The target was an EthD family reductase from Polyangium, or possibly one domain of it. Its binding site ran along a helical stretch, through a loop and onto a neighbouring strand, mixing charged and polar side chains with nonpolar ones.

Target sequence: MYRVTILYPHAEGKRFDLDYYVQKHVPMVRALLGPFGLRSAEVAEGLPRNGAPPPFVVIASMTFDSLEDFQRGMAQHGRQINEDLPSYTDMKPTFQVSRIL

The starting design was a 92-residue minibinder that faced this site with its second and third helices: SKKKIKKLKKIYKKRRKLAKEIIKKKGLSDEKIKEFLKILDDQFDFVIDFLKKNPDKFEFALDLAEIVTYQVFLIFELPEEAEEANDYVMNN

Here is the predicted structure of the unmutated complex.
Amino acid sequence: MYRVTILYPHAEGKRFDLDYYVQKHVPMVRALLGPFGLRSAEVAEGLPRNGAPPPFVVIASMTFDSLEDFQRGMAQHGRQINEDLPSYTDMKPTFQVSRIL
Amino acid sequence: SKKKIKKLKKIYKKRRKLAKEIIKKKGLSDEKIKEFLKILDDQFDFVIDFLKKNPDKFEFALDLAEIVTYQVFLIFELPEEAEEANDYVMNN
């Protein structure tokens, strides 16, 4: 199984609309990528550490049966998914693809 | 506004040329090259439309352009090559 991790780094002055992300964006992604082998989509909110903001305000993970499944889903629906990004953030996410051992 | 849109298109034209060179070197078939560029062009049209609707957000439009470029390379199993194509992006 493969994991696609999306990391939204904390940056002063940047916005992340967590309610929109959880209630609108992620359900849309689940609906669009579900037919392409999406096994799970999880959202974790970063917690403060020693009174400081977390390094990442949000970490999201998607799990797929195969990397090919993710690639086909993004080839078909990636534009629609990306068009929604400005609706919830002005942060620039970092992406990581990992194999689950 | 119109100047920023023209600048964004100029940046994309250079990035598209570089991306094409990279994927040719990786040995993608002509059919796959056409598919790659079609998806990249479509994703970039979104970025142009975003800037047209948000003319004061040029810097964020540049971030969106990098995001979509990376994702298209990822679609074709070339994540390392995405960083090479995104000459505008530095980690902040």
């Amino acid at each position: 199984m493969y994991r696609v991790t999306i990391l939204y780094p904390h940056a002063e002055g940047k916005r992340f609309d967590l309610d929109y992300y959880v209630q609108k964006h992620v359900p849309m992604v689940r609906a669009l990528l579900g037919p392409f082998g999406l096994r799970s989509a999880e959202v974790a909110e970063g917690l403060p550490r020693n009174g400081a903001p977390p390094p990442f305000v949000v970490i999201a993970s998607m799990t797929f049966d195969s990397l090919e499944d993710f690639q086909r889903g993004m080839a078909q629906h990636g534009r629609q998914i990306n068009e929604d990004l400005p609706s919830y953030t002005d942060m620039k996410p970092t992406f990581q693809v990992s194999r689950i051992l | 506004s119109k100047k920023k849109i023209k600048k964004l298109k100029k940046i994309y034209k250079k990035r598209r040329k570089l991306a094409k060179e990279i994927i040719k070197k990786k040995g993608l078939s002509d059919e796959k090259i056409k598919e790659f560029l079609k998806i990249l062009d479509d994703q970039f049209d979104f970025v142009i439309d975003f800037l047209k609707k948000n003319p004061d957000k040029f810097e964020f439009a540049l971030d969106l352009a990098e995001i979509v470029t990376y994702q298209v390379f990822l679609i074709f199993e070339l994540p390392e090559e995405a960083e090479e194509a995104n000459d505008y992006v530095m980690n902040n």

All structures and binding effects were predicted by computation, and none was measured. A script chose the replacements and applied them to the best design so far, the current lead.

The first design carried E35K+Q43E, both in helix 2. Binder E35 had no steady target contact, while Q43 lay against target R79 and hydrogen-bonded to target N82. The variant was predicted to bind less tightly than the starting design. E43 formed a salt bridge with R79, but its bond to N82 was gone, as was binder D42's own bridge to R79. The new ion pair may merely have displaced an existing one.

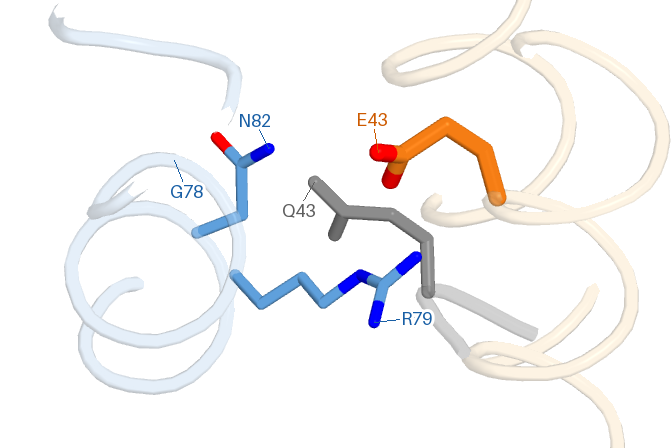
Q43E beside target G78, R79 and N82, with the old side chain gray, the new one orange and target residues blue. Here and below, any dashes link polar atoms that lie close in one sampled model; a bond that most other predictions lack is treated as absent in the text.

R15V+Q43E paired the same replacement with one in helix 1, where R15 had no lasting target partner. Judged against the current lead, it conferred about the same predicted binding and was not kept. This time E43 retained the bond to target N82 and added one to the backbone of target R79, which may explain why it was tolerated.

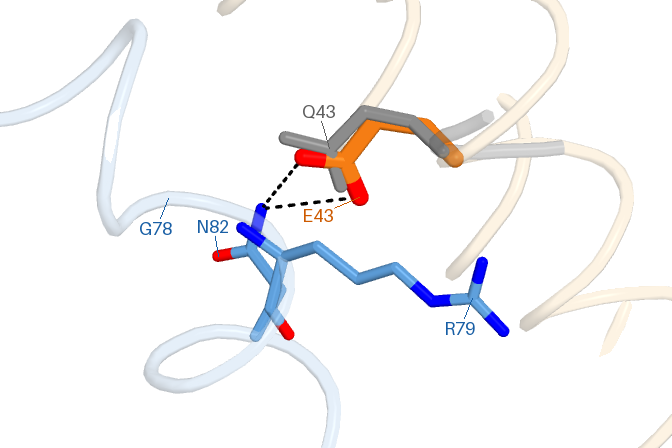
Q43E with target G78, R79 and N82.

F50W+E77D altered a helix 2 ring resting on target P86 and a loop residue against target Q71. Predicted affinity rose, and this design became the current lead. W50 still met P86, while D77 only grazed target L67 and Q71. A broader ring may cover proline better, but neither replacement was tested alone.

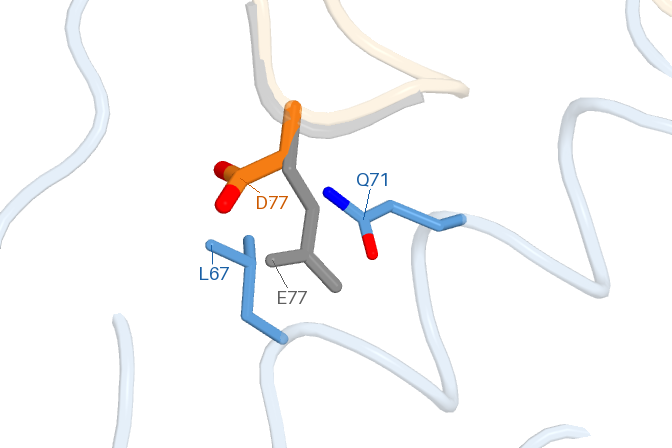
E77D with target L67 and Q71.

F46W+I67V came next. In helix 2, F46 had touched target R79, N82 and E83; in helix 3, I67 had touched target K92, P93 and F95. The pair outperformed the current lead in the predictions and was carried forward. W46 extended its reach to target P86, while V67 kept P93 and F95 but released K92. The larger indole plausibly spanned more of the target helix, although the valine may also have contributed.

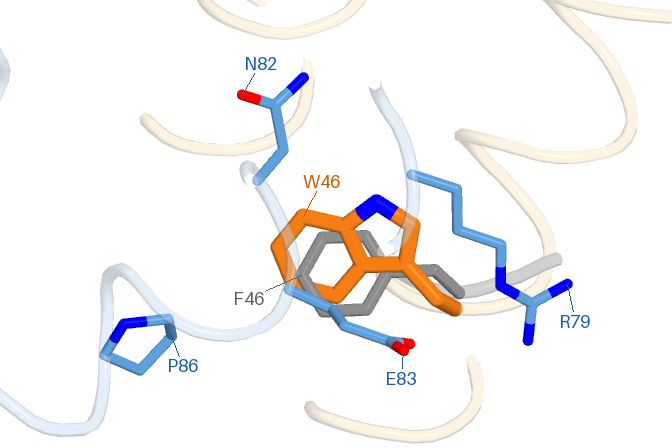
F46W with target R79, N82, E83 and P86.

I23V+Q43E joined a helix 1 position lacking steady contact to the glutamine that met target R79 and N82. This variant was expected to bind far less tightly than the current lead. E43 bonded to the R79 backbone but lost N82, and binder I39 left target A75. Glutamate, unlike glutamine, has no side-chain hydrogen-bond donor and may hold N82 less reliably.

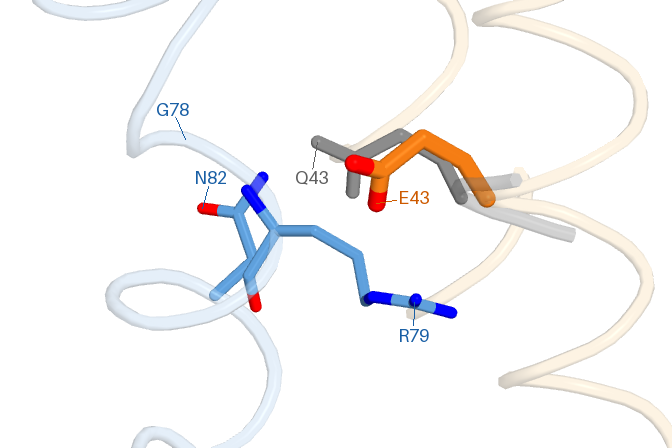
Q43E near target G78, R79 and N82.

E35K+Q43E was then repeated on the current lead, where E35 still had no partner and Q43 still engaged target R79 and N82. It conferred greatly diminished predicted binding. E43 again traded the N82 bond for a salt bridge to R79, while binder I39 and W46 lost target A75 and P86, respectively. Charge pairing apparently could not repay those losses.

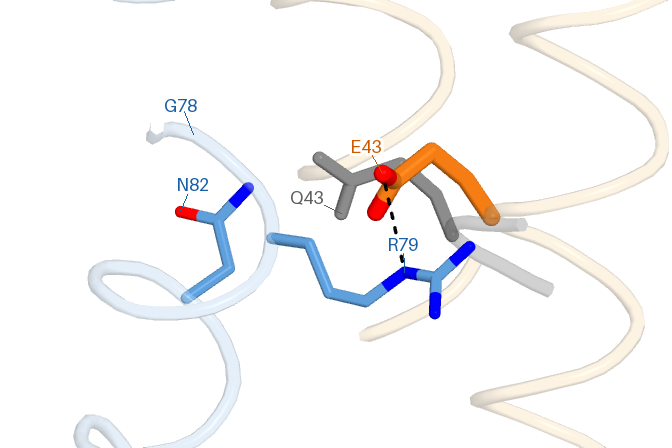
Q43E alongside target G78, R79 and N82.

Q71A+I75K changed helix 3, where binder Q71 had bonded to target N82 and touched target F95, and binder I75 had covered target M74 and A75. Computed affinity fell steeply. No reliable bound arrangement emerged, so new contacts could not be read. Removing a hydrogen-bonding group while placing a charge on a nonpolar patch was a likely cause.

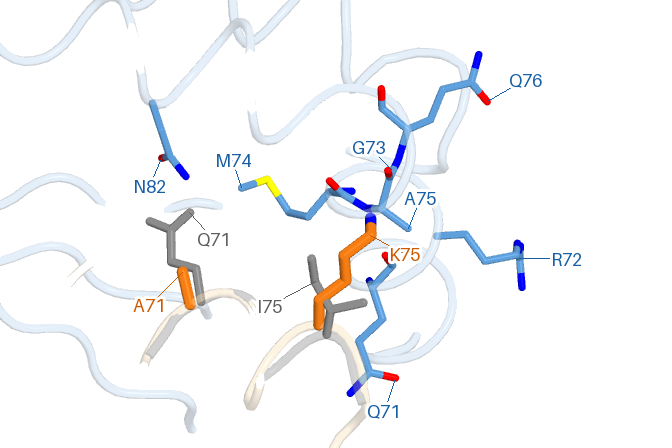
Q71A+I75K laid onto the earlier design's pose, near target Q71, M74, A75 and N82.

E66K+V67K replaced, also in helix 3, a glutamate salt-bridged to target K92 and a valine against target P93 and F95. The set was predicted to underperform the current lead by a wide margin, and the binder could not be placed with confidence. The lysines probably repelled K92, and K67 would suit the nonpolar rings poorly.

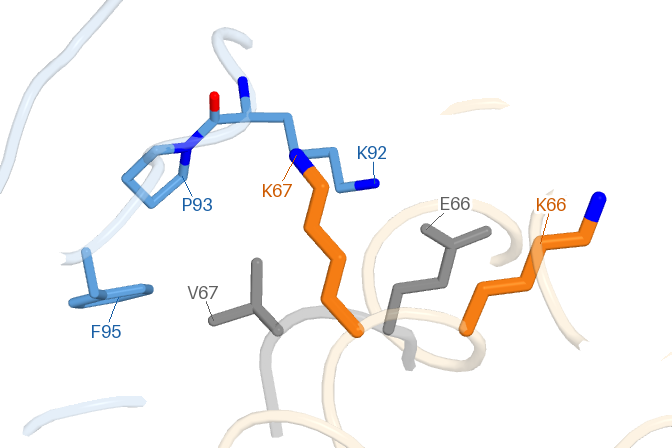
E66K+V67K laid onto the earlier design's pose, near target K92, P93 and F95.

D45Y+E66R changed a helix 2 aspartate that brushed target R79 and, again, the partner of target K92. The variant was modelled as binding far less tightly. Y45 found no steady contact, R66 bonded to the backbone of target P93, and binder Q43 lost its bond to target N82. As with lysine, a positive residue at position 66 forfeited the salt bridge, a plausible part of the cost.

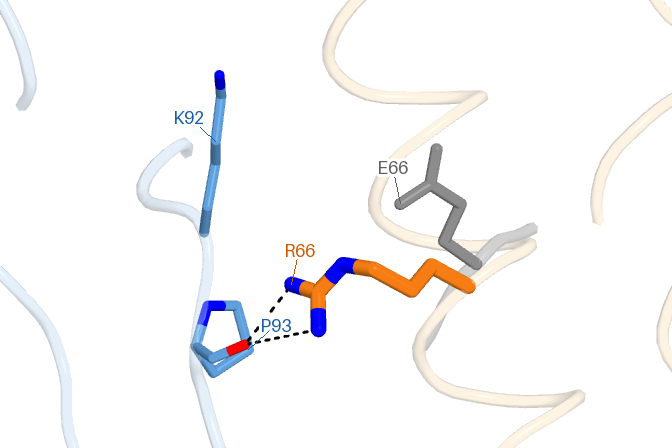
E66R with target K92 and P93.

F60H+Q71W exchanged a helix 3 ring that covered target L85, P86 and D90, along with the binder glutamine that met target N82 and F95. Judged against the current lead, it conferred diminished predicted binding. H60 kept only D90, whereas W71 retained both partners and reached target V4, I6, F70 and M74. That wider contact did not rescue the pair, perhaps because its bulk disturbed the fit: binder W46 lost target R79.

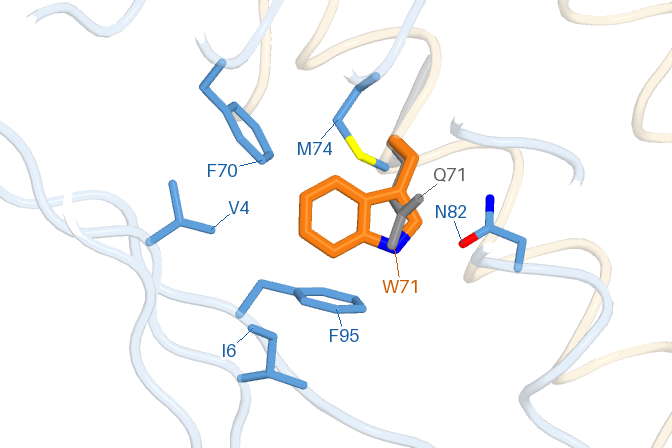
Q71W with target V4, I6, F70, M74, N82 and F95.

W46F+Y70V shrank the tryptophan spanning target R79, N82, E83 and P86 and the helix 3 tyrosine lying on target F95. Predicted affinity fell. F46 kept the same partners, but V70 scarcely reached F95, and binder L74 lost target F70 and V97. The contacts suggested looser packing along the strand, though the two effects were not separated.

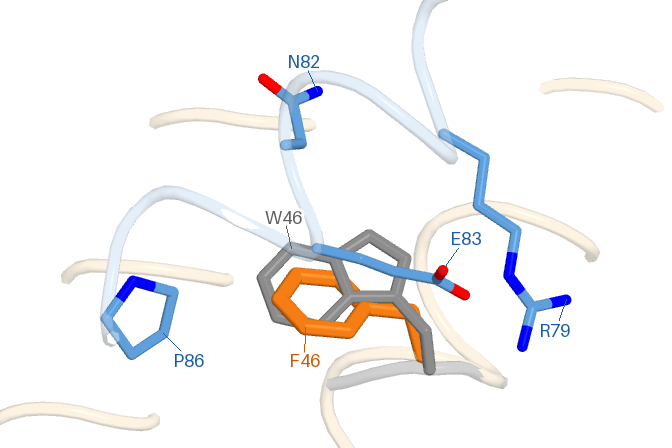
W46F with target R79, N82, E83 and P86.

D42Q+L64Y involved a helix 2 aspartate that by now only skimmed target R79 and a helix 3 leucine against target P86. In the predictions it stood far below the current lead. Q42 remained marginal, while Y64 touched target N82, L85 and P86 and bonded to the target backbone at N82 and E83. These added contacts did not explain the drop.

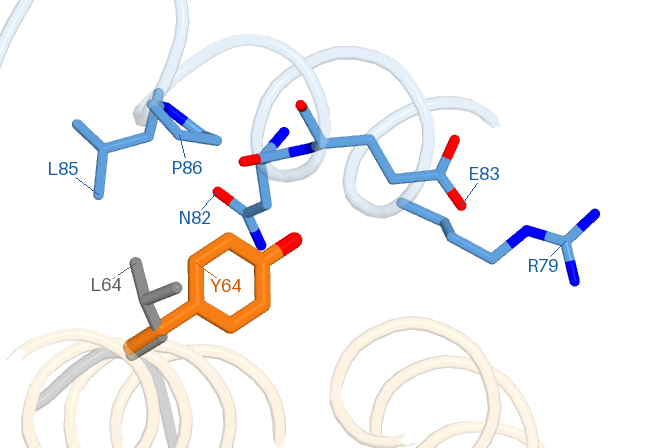
L64Y with target R79, N82, E83, L85 and P86.

Q43M+F60L put aliphatic side chains in place of the amide bonded to target N82 and the ring over target L85, P86 and D90. The variant was expected to bind less tightly. M43 lay against target G78 and R79 without the hydrogen bond, and L60 reached only D90. Nonpolar character alone seemed insufficient to replace the original fit.

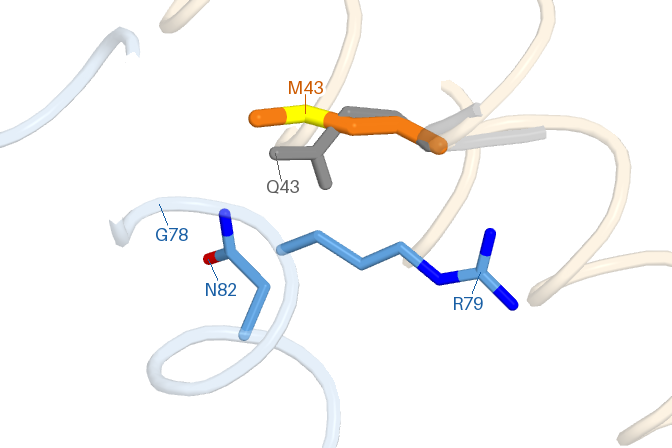
Q43M with target G78, R79 and N82.

D45G+L74K changed the aspartate at the edge of target R79 and a helix 3 leucine that nestled against target F70 and V97, its backbone bonded to target Q71. It conferred much weaker computed binding. G45 had no steady contact, and K74 only grazed target F95 and V97. Lysine probably suited this nonpolar patch poorly, and glycine may also have loosened helix 2.

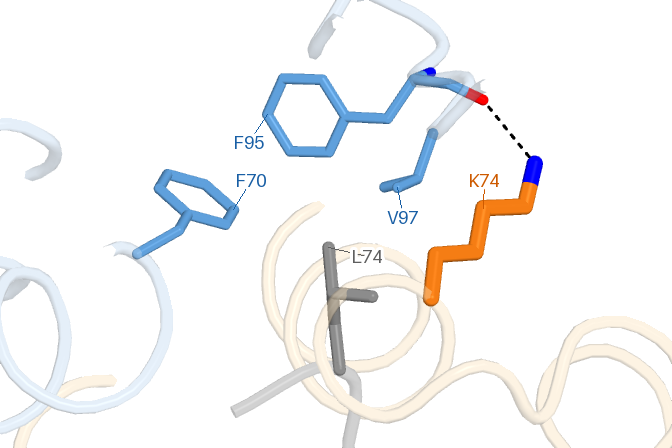
L74K with target F70, F95 and V97.

Q43R+V67I enlarged the glutamine at target R79 and N82 and the valine at target P93 and F95. Modelled affinity fell relative to the current lead. I67 regained target K92, while R43 bonded to the target backbone at M74 and A75 and no longer to N82. Binder I39 lost A75 and W46 lost R79, suggesting that the long arginine unsettled its neighbours.

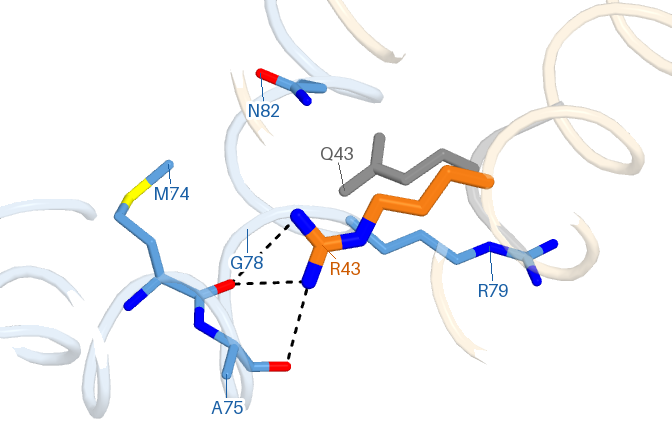
Q43R with target M74, A75, G78, R79 and N82.

F60H+D77Y altered the ring over target L85, P86 and D90 and the loop residue just within reach of target Q71. The set roughly matched the current lead in predicted binding and was not kept. H60 again held only D90, but the Y77 backbone bonded to target Q71, and binder P79 met target V97. Either the loop offset a loss, or histidine cost little.

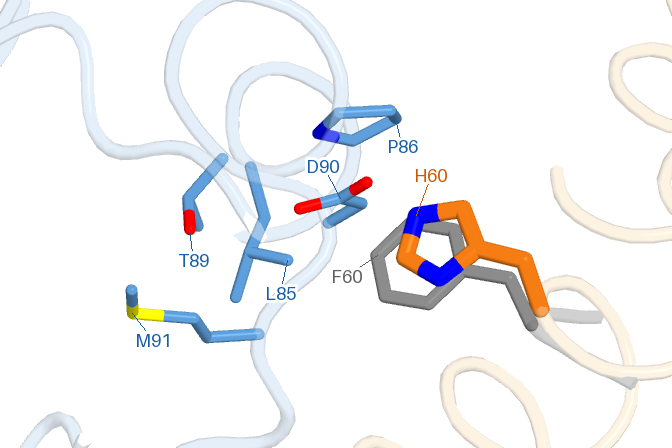
F60H with target L85, P86, T89, D90 and M91.

F60I+D63E replaced that same ring and a nearby helix 3 aspartate resting on target K92. The variant was predicted to bind less tightly. E63 kept K92 and gained a salt bridge to target K14, while I60 touched only target D90. Reduced cover of target L85 and P86 from position 60 may have mattered, although binder L64 picked up L85.

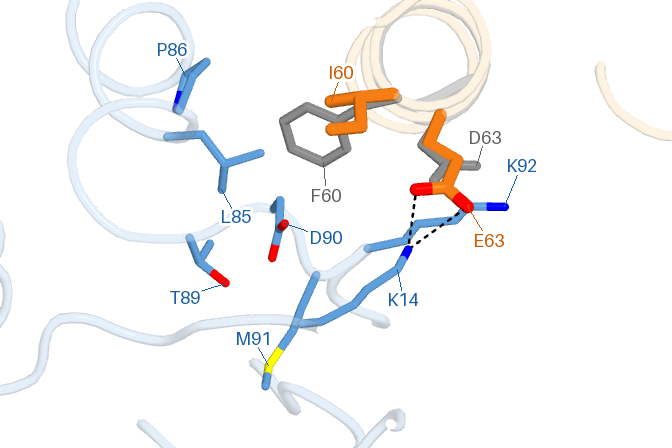
F60I+D63E with target K14, L85, P86, D90 and K92.

D42W+Q43D changed adjacent residues, one barely reaching target R79 and the other engaging both R79 and target N82. It conferred diminished predicted binding. W42 made a backbone hydrogen bond to R79, but D43 hardly touched R79 and lost N82, and binder W46 left target P86. Aspartate was probably too short to stand in for glutamine.

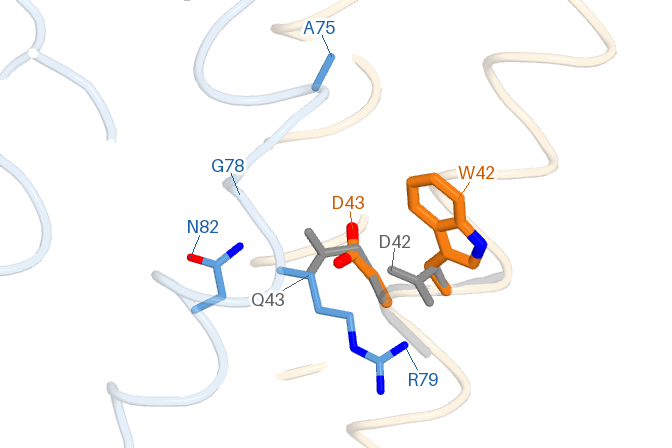
D42W+Q43D with target A75, G78, R79 and N82.

L64N+Y70F replaced the leucine on target P86 and the tyrosine on target F95. Predicted affinity fell sharply, and the modelling gave no dependable placement. A polar amide against proline seemed the likelier liability, but the loss of the tyrosine hydroxyl could not be excluded.

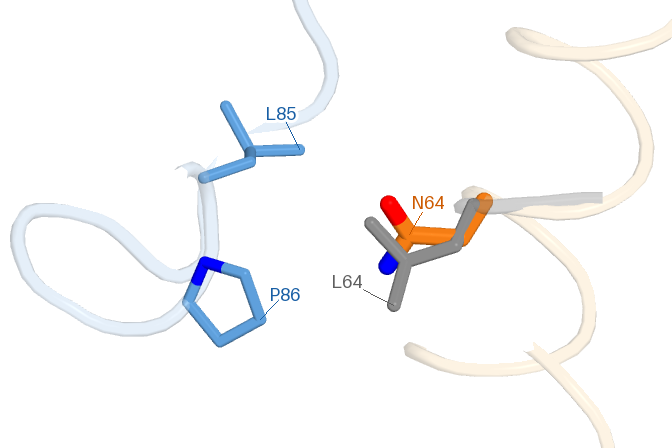
L64N laid onto the earlier design's pose, near target L85 and P86.

The best design overall carried F46W+F50W+I67V+E77D. It was predicted to bind far better than the start, with a confidently modelled interface.

Final sequence: SKKKIKKLKKIYKKRRKLAKEIIKKKGLSDEKIKEFLKILDDQFDWVIDWLKKNPDKFEFALDLAEVVTYQVFLIFDLPEEAEEANDYVMNN

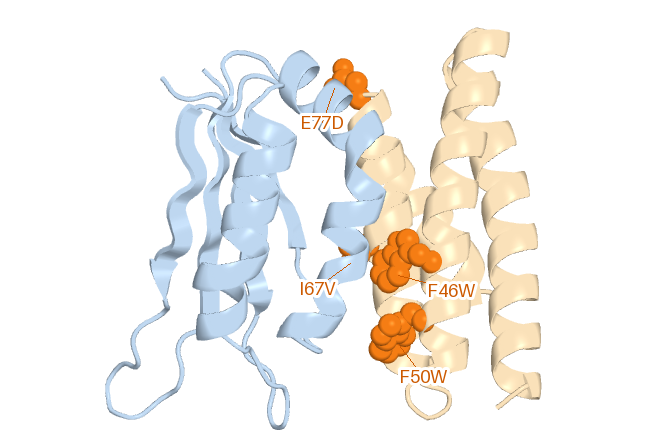
The final complex, with the target pale blue, the binder pale orange and side chains that differ from the start as orange spheres.

Along the target helix from R79 to P86, the predictions favored broad aromatic cover from binder W46 and W50, with F60 and L64 alongside. They also favored neutral amides at binder positions 43 and 71, both hydrogen-bonded to target N82; every design that lost this bond from position 43 fared worse. The target's nonpolar surface was best served by binder V67 and Y70 at target F95, binder L74 at target F70 and V97, and binder I75 at target M74 and A75. An acidic residue at binder position 66 complemented target K92.

Because replacements came in pairs, the cautions remained inferences. The predictions disfavored positive charge at binder positions 66, 67, 74 and 75, a small side chain at 70, and a polar or much bulkier one at 64. Extra contacts and new salt bridges generally did not pay when the existing packing or hydrogen bonds were lost with them.